# Reading a Minibinder Interface on Glutathione Transferase

Let's begin with a methionine. It sits at the end of a helix in our target, a glutathione transferase from Pseudomonadota, and the first and last helices of a 90-residue minibinder both lean against it.

Here is the target: MSEFTVHTIPGSPFARAVLAALEEKGARYRLAPVALGTMRSPEHLARHPFGRVPVFEHNGFVIYETQAILRYLDRVLPEPSLTPADPKASARMDQAMNINDWYLFQGVGNVIIFHRVIGPQLMGLKPDEPAIEAAMPKARTVFAVLARLLGDQSFFTGEGISLADLLVAPAVAFFTLTPEWAELGAPHANLAAWLARMEARPSMQATTWERVSEMAKAA

And here is the starting binder: SKKRLKFSKKTQKRMVKYIIKFFKIFGFGNKEINDKALELEDGTEGVIILLKHLGFSDDEINEAFDIVNAIDDPDSAITALLNFLYRKFF

Every structure and outcome we discuss is computed, with no experiment to confirm it. Substitutions are always in the binder, and each variant is compared with the parent sequence, meaning the best design so far.

## F22→G and F56→S

F22, in binder helix 1, rests against target L36 and M123, while F56, in a loop, lies against target R40. The predicted verdict on binding: much worse. No reliable pose emerges. Removing two aromatic rings probably costs packing, and glycine may loosen the helix, but we cannot separate these effects.

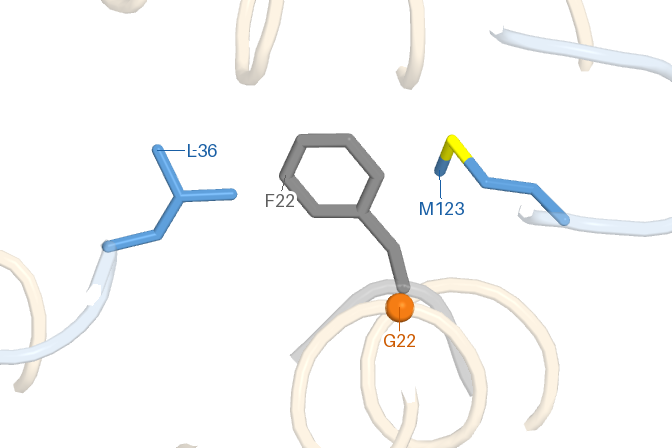
F22→G beside target L36 and M123, with the old side chain in gray, the new one in orange and target residues in blue. Each close-up shows one of several predicted models, with close polar atoms joined by dashes; the text follows the consensus of the predictions, so the two can differ.

## Y18→V, F26→S, T79→R and R87→H

In helix 1, Y18 touches target L125 and F26 touches target I9. In helix 5, T79 grazes the target around F114 and K126, and R87 meets target N110 and V111. Introducing these four is expected to lower binding sharply. The binder cannot be placed with confidence, so no single substitution takes the blame.

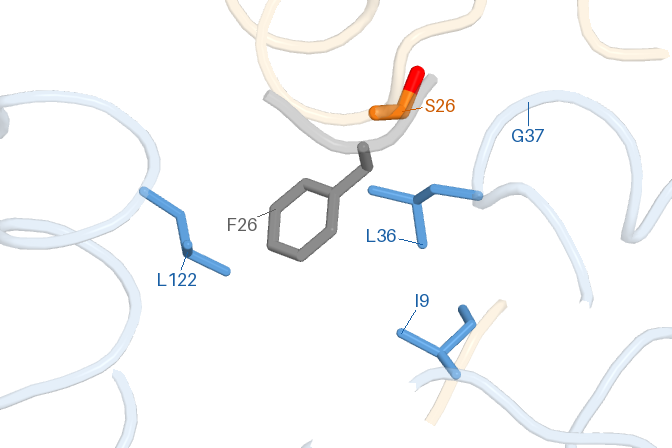
F26→S with target I9, L36, G37 and L122.

## F26→Q and G55→Y

Again we replace the ring that touches target I9, now along with loop residue G55, whose backbone hydrogen-bonds to target R40. Versus the parent sequence, this variant is predicted to bind about equally well. Q26 contacts target L36, Y55 lies along target R40, S41 and P42, and binder F28 and L54 reach target G37. These gains may offset the losses. We keep the parent sequence.

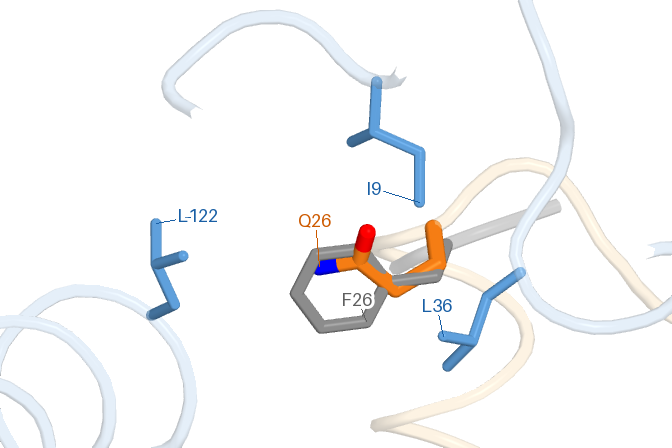
F26→Q with target I9, L36 and L122.

## N83→Y

N83, in helix 5, hydrogen-bonds to the backbone of target N110 and touches target F114 and H115. The modelled consequence is greatly strengthened binding.

Tyrosine gives up that hydrogen bond but spreads across target N110, V111, F114 and H115. A broad ring probably covers this partly aromatic helix face better than a small amide does. Elsewhere, binder D73 forms a salt bridge with target K126, which binder D75 also touches. There are possible costs: binder Y86 leaves target N110, and binder R87 approaches the like-charged target R52. We carry Y83 forward.

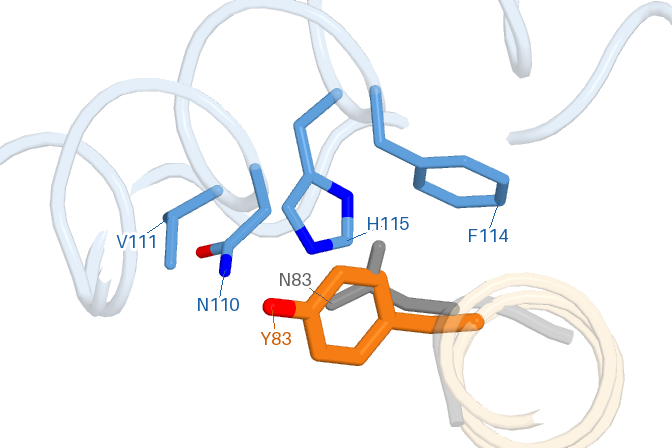
N83→Y with target N110, V111, F114 and H115.

## Y83→L

Now leucine replaces the tyrosine spanning target N110, V111, F114 and H115. Computed against the parent sequence, the outcome is strongly negative for binding. Leucine retains only target F114, and binder D73, D75 and T79 lose their hold on target K126. Hydrophobicity alone seems insufficient here; the ring's reach and flat shape probably matter.

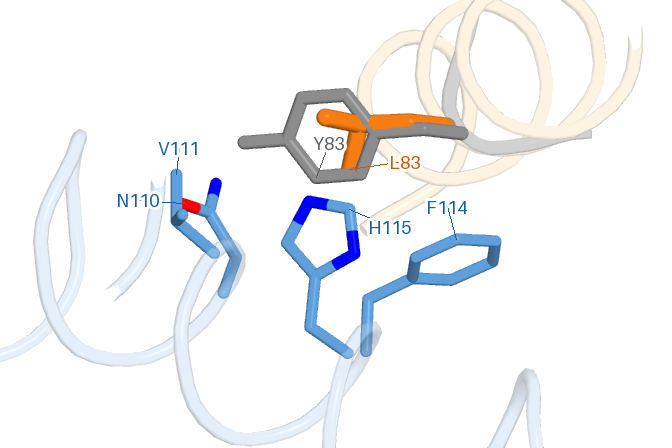
Y83→L with target N110, V111, F114 and H115.

## K21→Y, T79→I, Y83→S and F89→R

K21 in helix 1 and T79 in helix 5 hydrogen-bond to the target backbone at M123 and K126, respectively. Y83 covers the patch around target F114, and F89, late in helix 5, touches target L36 and M39. The verdict on predicted binding: greatly worsened. There is no dependable pose to inspect. Losing the ring at 83 is a plausible cause, though the other substitutions may contribute.

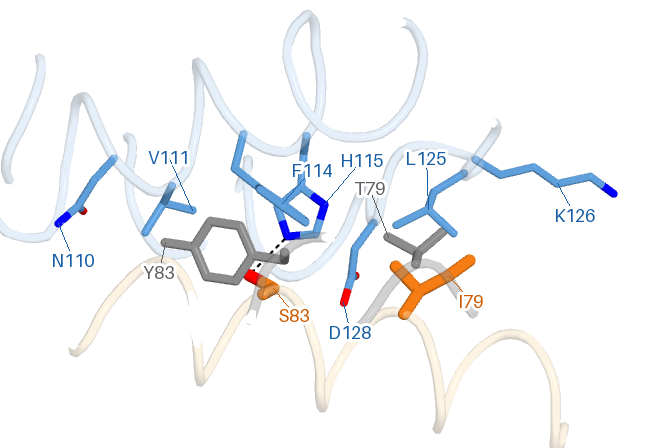
Y83→S and T79→I with target residues including N110, F114, H115 and K126.

## N34→E, E60→D, Y83→R and Y86→F

N34, in helix 2, has no lasting target contact, while E60, in helix 4, forms a salt bridge with target R40. Y83 and Y86 share target F114, and Y86 also reaches target I118. Introducing this set is predicted to reduce binding severely. The complex is too uncertain to interpret, although the result again fits a preference for tyrosine at 83.

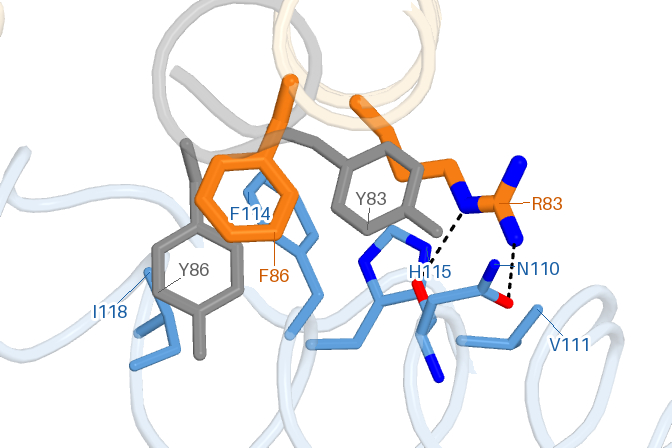
Y83→R and Y86→F with target N110, V111, F114, H115 and I118.

## I25→L and G27→Q

I25, in helix 1, sits against target L122 and M123, and G27, in the following loop, skims target A35 and L36. Versus the parent sequence, this variant is modelled as the stronger binder.

L25 keeps the same partners, and Q27 only brushes target A216 and K217. Binder F90 gains target L36, while binder F26 loses target I118 and binder L82 loses target M123. The contacts offer no clear explanation, though leucine generally suits a helix better than isoleucine. Both substitutions go forward.

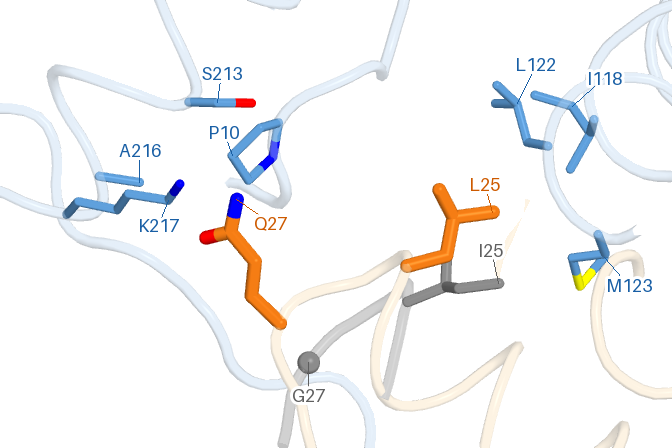
I25→L and G27→Q with target residues including L122, M123, A216 and K217.

## Q27→R, E60→K, D73→H and I78→V

E60 and loop residue D73 form salt bridges with target R40 and K126, respectively. Q27 brushes target A216 and K217, and I78, in helix 5, grazes target L125. The expected consequence is much weaker binding. Both salt bridges vanish, binder G55 and F56 let go of target R40, and binder L25 leaves target M123. Taking acidic partners away from basic target residues is the likeliest explanation.

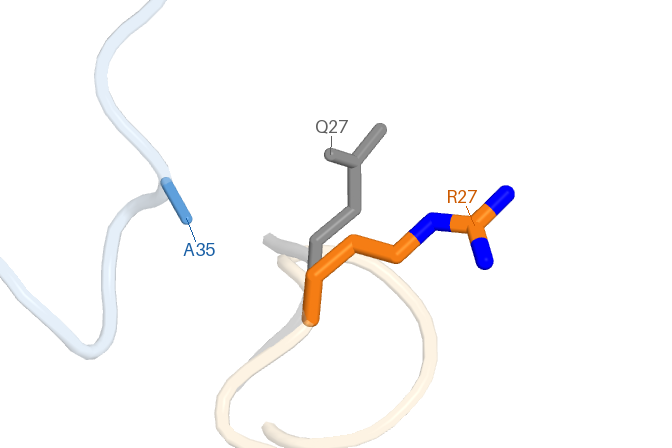
Q27→R near target A35, with the old binder laid onto the new pose.

## F26→Y, D75→P, S76→L and T79→N

F26 currently touches target L36. The other three, in helix 5, gather around target K126, with T79 hydrogen-bonding to its backbone. The computed comparison comes out flat for binding. Y26 meets target I9, L36 and W209, P75 and L76 touch target K126, and N79 hydrogen-bonds to target H115. However, binder F56 loses target R40. The changes may simply balance, and we adopt none.

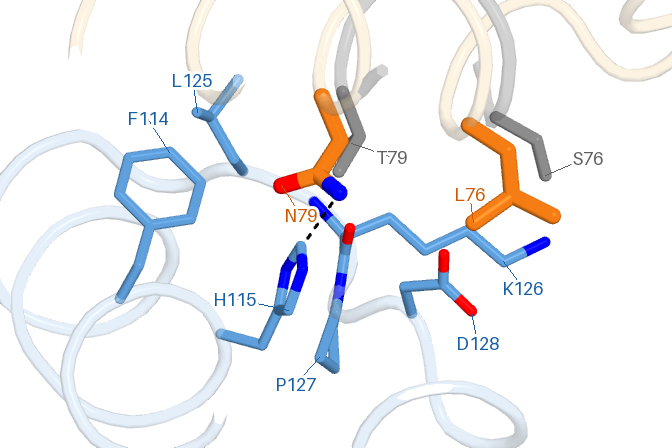
T79→N and S76→L with target residues including H115, L125 and K126.

## K2→L and L85→I

Neither K2, in the binder's opening loop, nor L85, in helix 5, touches the target consistently. The predicted binding verdict: steady. Their replacements make no lasting contact either, which probably explains the indifference. The parent sequence stays.

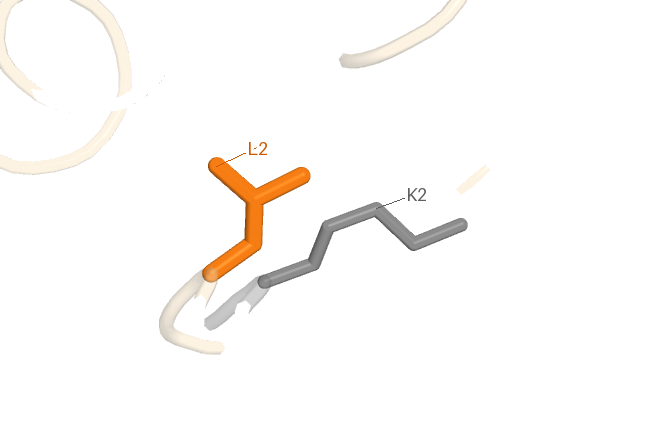
K2→L, with no target residue close enough to draw.

## K2→L, F28→E, L82→I and L85→I

That pair returns with two companions. Loop residue F28 lies against target L36 and G37, and L82, in helix 5, touches target L125. Introducing all four is predicted to raise binding.

E28 hydrogen-bonds to the backbone of target G37, and I82 contacts target F114, M123 and L125. Binder Y18 also gains target M123, and binder F26 regains target I118. Since K2→L and L85→I are neutral as a pair, the benefit probably comes from a carboxylate accepting a backbone hydrogen bond, a snugger hydrophobic fit at 82, or both. All four join the parent sequence.

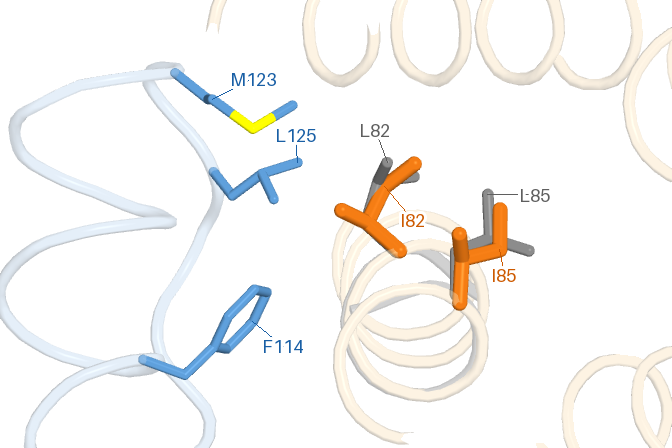
L82→I and L85→I with target F114, M123 and L125.

## K21→R, E28→K, E60→D and R87→M

K21 and E28 hydrogen-bond to the target backbone at M123 and G37. E60 pairs with target R40, and R87 touches target N110 near target R52. Against the parent sequence, this is predicted to be the weaker binder. R21 keeps its hydrogen bond, D60 its salt bridge and M87 its packing, but K28 loses contact, and binder F90 leaves target L36. Lysine's charged side chain cannot accept a hydrogen bond, making position 28 our main suspect.

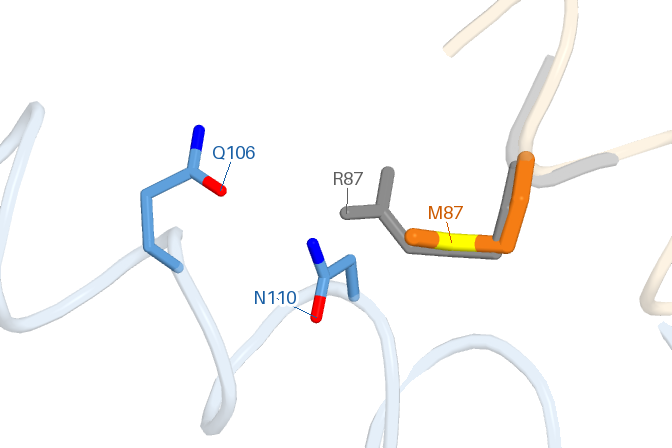
R87→M with target Q106 and N110.

## K21→I and F26→Y

K21 both touches and hydrogen-bonds to target M123, while F26 nestles among target I9, L36, I118 and W209. The modelled consequence is preserved binding. I21 keeps the packing without the hydrogen bond, and Y26 keeps all its target partners except I118. That bond therefore looks dispensable, at least in this pairing. Neither substitution is retained.

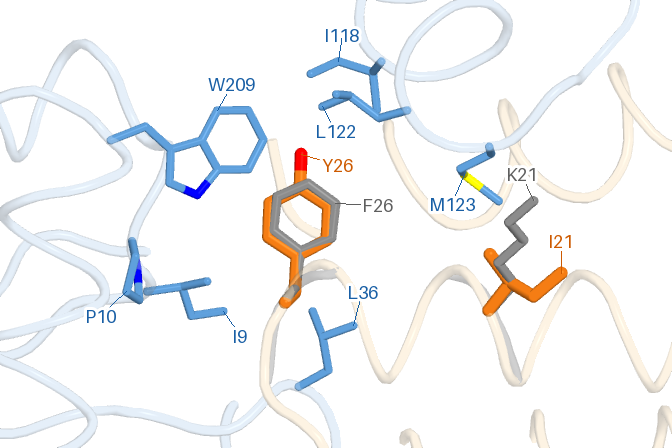
F26→Y and K21→I with target residues including I9, L36, M123 and W209.

## K21→W, E28→I, I78→W and F90→V

K21 holds target M123, E28 bonds to target G37, I78 grazes target L125, and the terminal F90 rests on target I9 and L36. Computed against the parent sequence, the result is strongly negative for binding. The tryptophans find no new partners, I28 trades the hydrogen bond for contact with target A35 and L36, and V90 scarcely reaches the target. The lost bond and the smaller terminal side chain may both contribute.

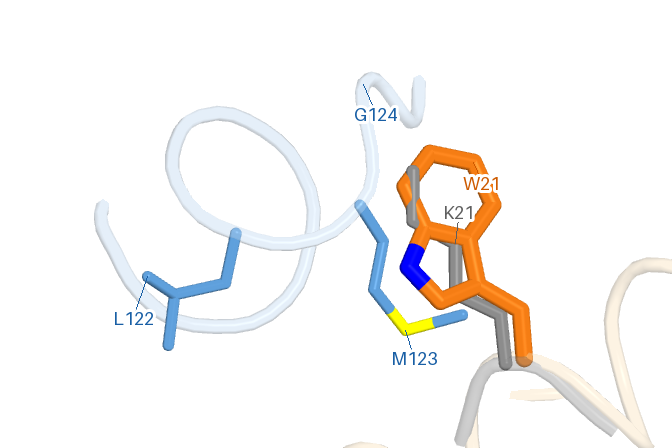
K21→W with target L122, M123 and G124.

## Q27→G and Y86→W

Q27 now rests against target P10, and Y86 against target F114. The verdict on modelled binding: about the same. W86 adds packing with target N110 and I118 and a hydrogen bond to the N110 backbone. Meanwhile, G27 gives up target P10, and binder F26 and F90 lose target L36. Gains and losses may cancel, and we keep the parent sequence.

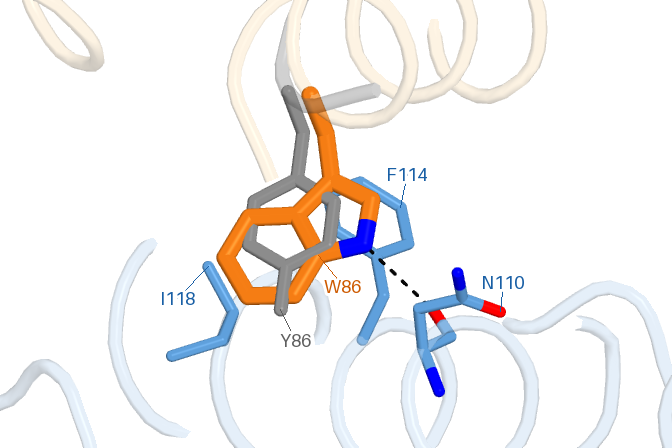
Y86→W with target N110, F114 and I118.

## L25→F and F90→Y

L25 fits among target L122, M123 and W209, and F90 touches target I9 and L36. Introducing these larger side chains is expected to lower binding. F25 loses target W209, and Y90 only skims target I9, S12, R52 and F105. Extra bulk or the added hydroxyl may disturb the fit, but we cannot say which.

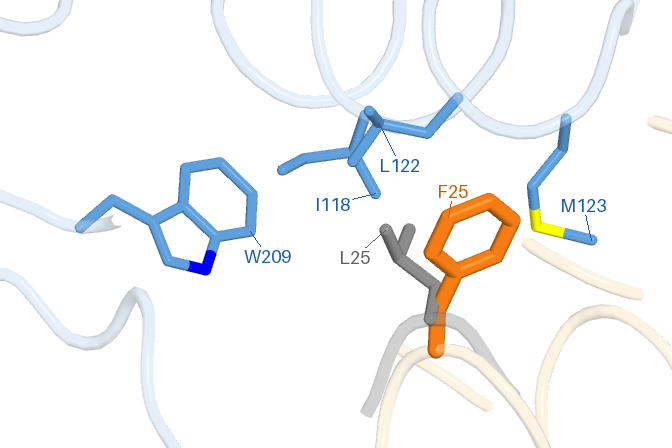
L25→F with target I118, L122, M123 and W209.

## K2→L, I25→L, G27→Q, F28→E, L82→I, N83→Y and L85→I together

These substitutions make up our best design, which has a confidently modelled interface and is predicted to bind far better than the start.

Here is its sequence: SLKRLKFSKKTQKRMVKYIIKFFKLFQEGNKEINDKALELEDGTEGVIILLKHLGFSDDEINEAFDIVNAIDDPDSAITALIYFIYRKFF

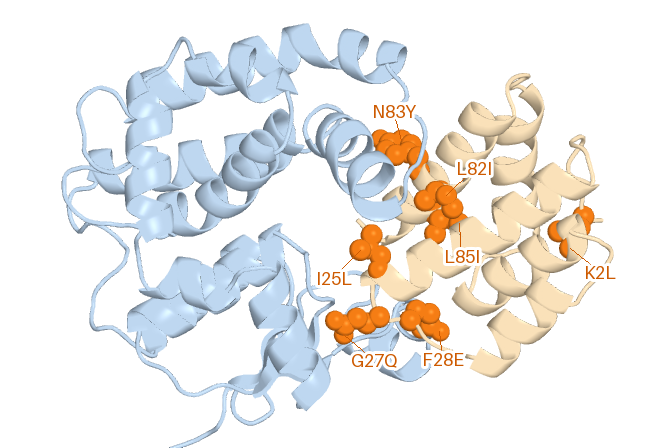
The whole final complex, with the target in pale blue, the binder in pale orange and side chains that differ from the start as orange spheres.

So what does this target want? Most clearly, the predictions favor tyrosine at binder position 83, lying across target V111, F114 and H115. Around our opening methionine, target M123, they favor medium-sized hydrophobic side chains, with leucine at binder 25 and isoleucine at 82. They also favor phenylalanine at binder 90 against target I9 and L36, a hydrogen-bond acceptor at binder 28 for target G37, and acids at binder 60 and 73 facing target R40 and K126. Apart from position 83, these preferences come from grouped substitutions, so hold them more loosely.

Binder positions 21, 26 and 86 appear to tolerate some variety. The predictions argue against replacing the ring at 83, stripping the aromatics from 22 and 56 together, enlarging 25 and 90 together, and putting positive charges where the binder's acids meet the target.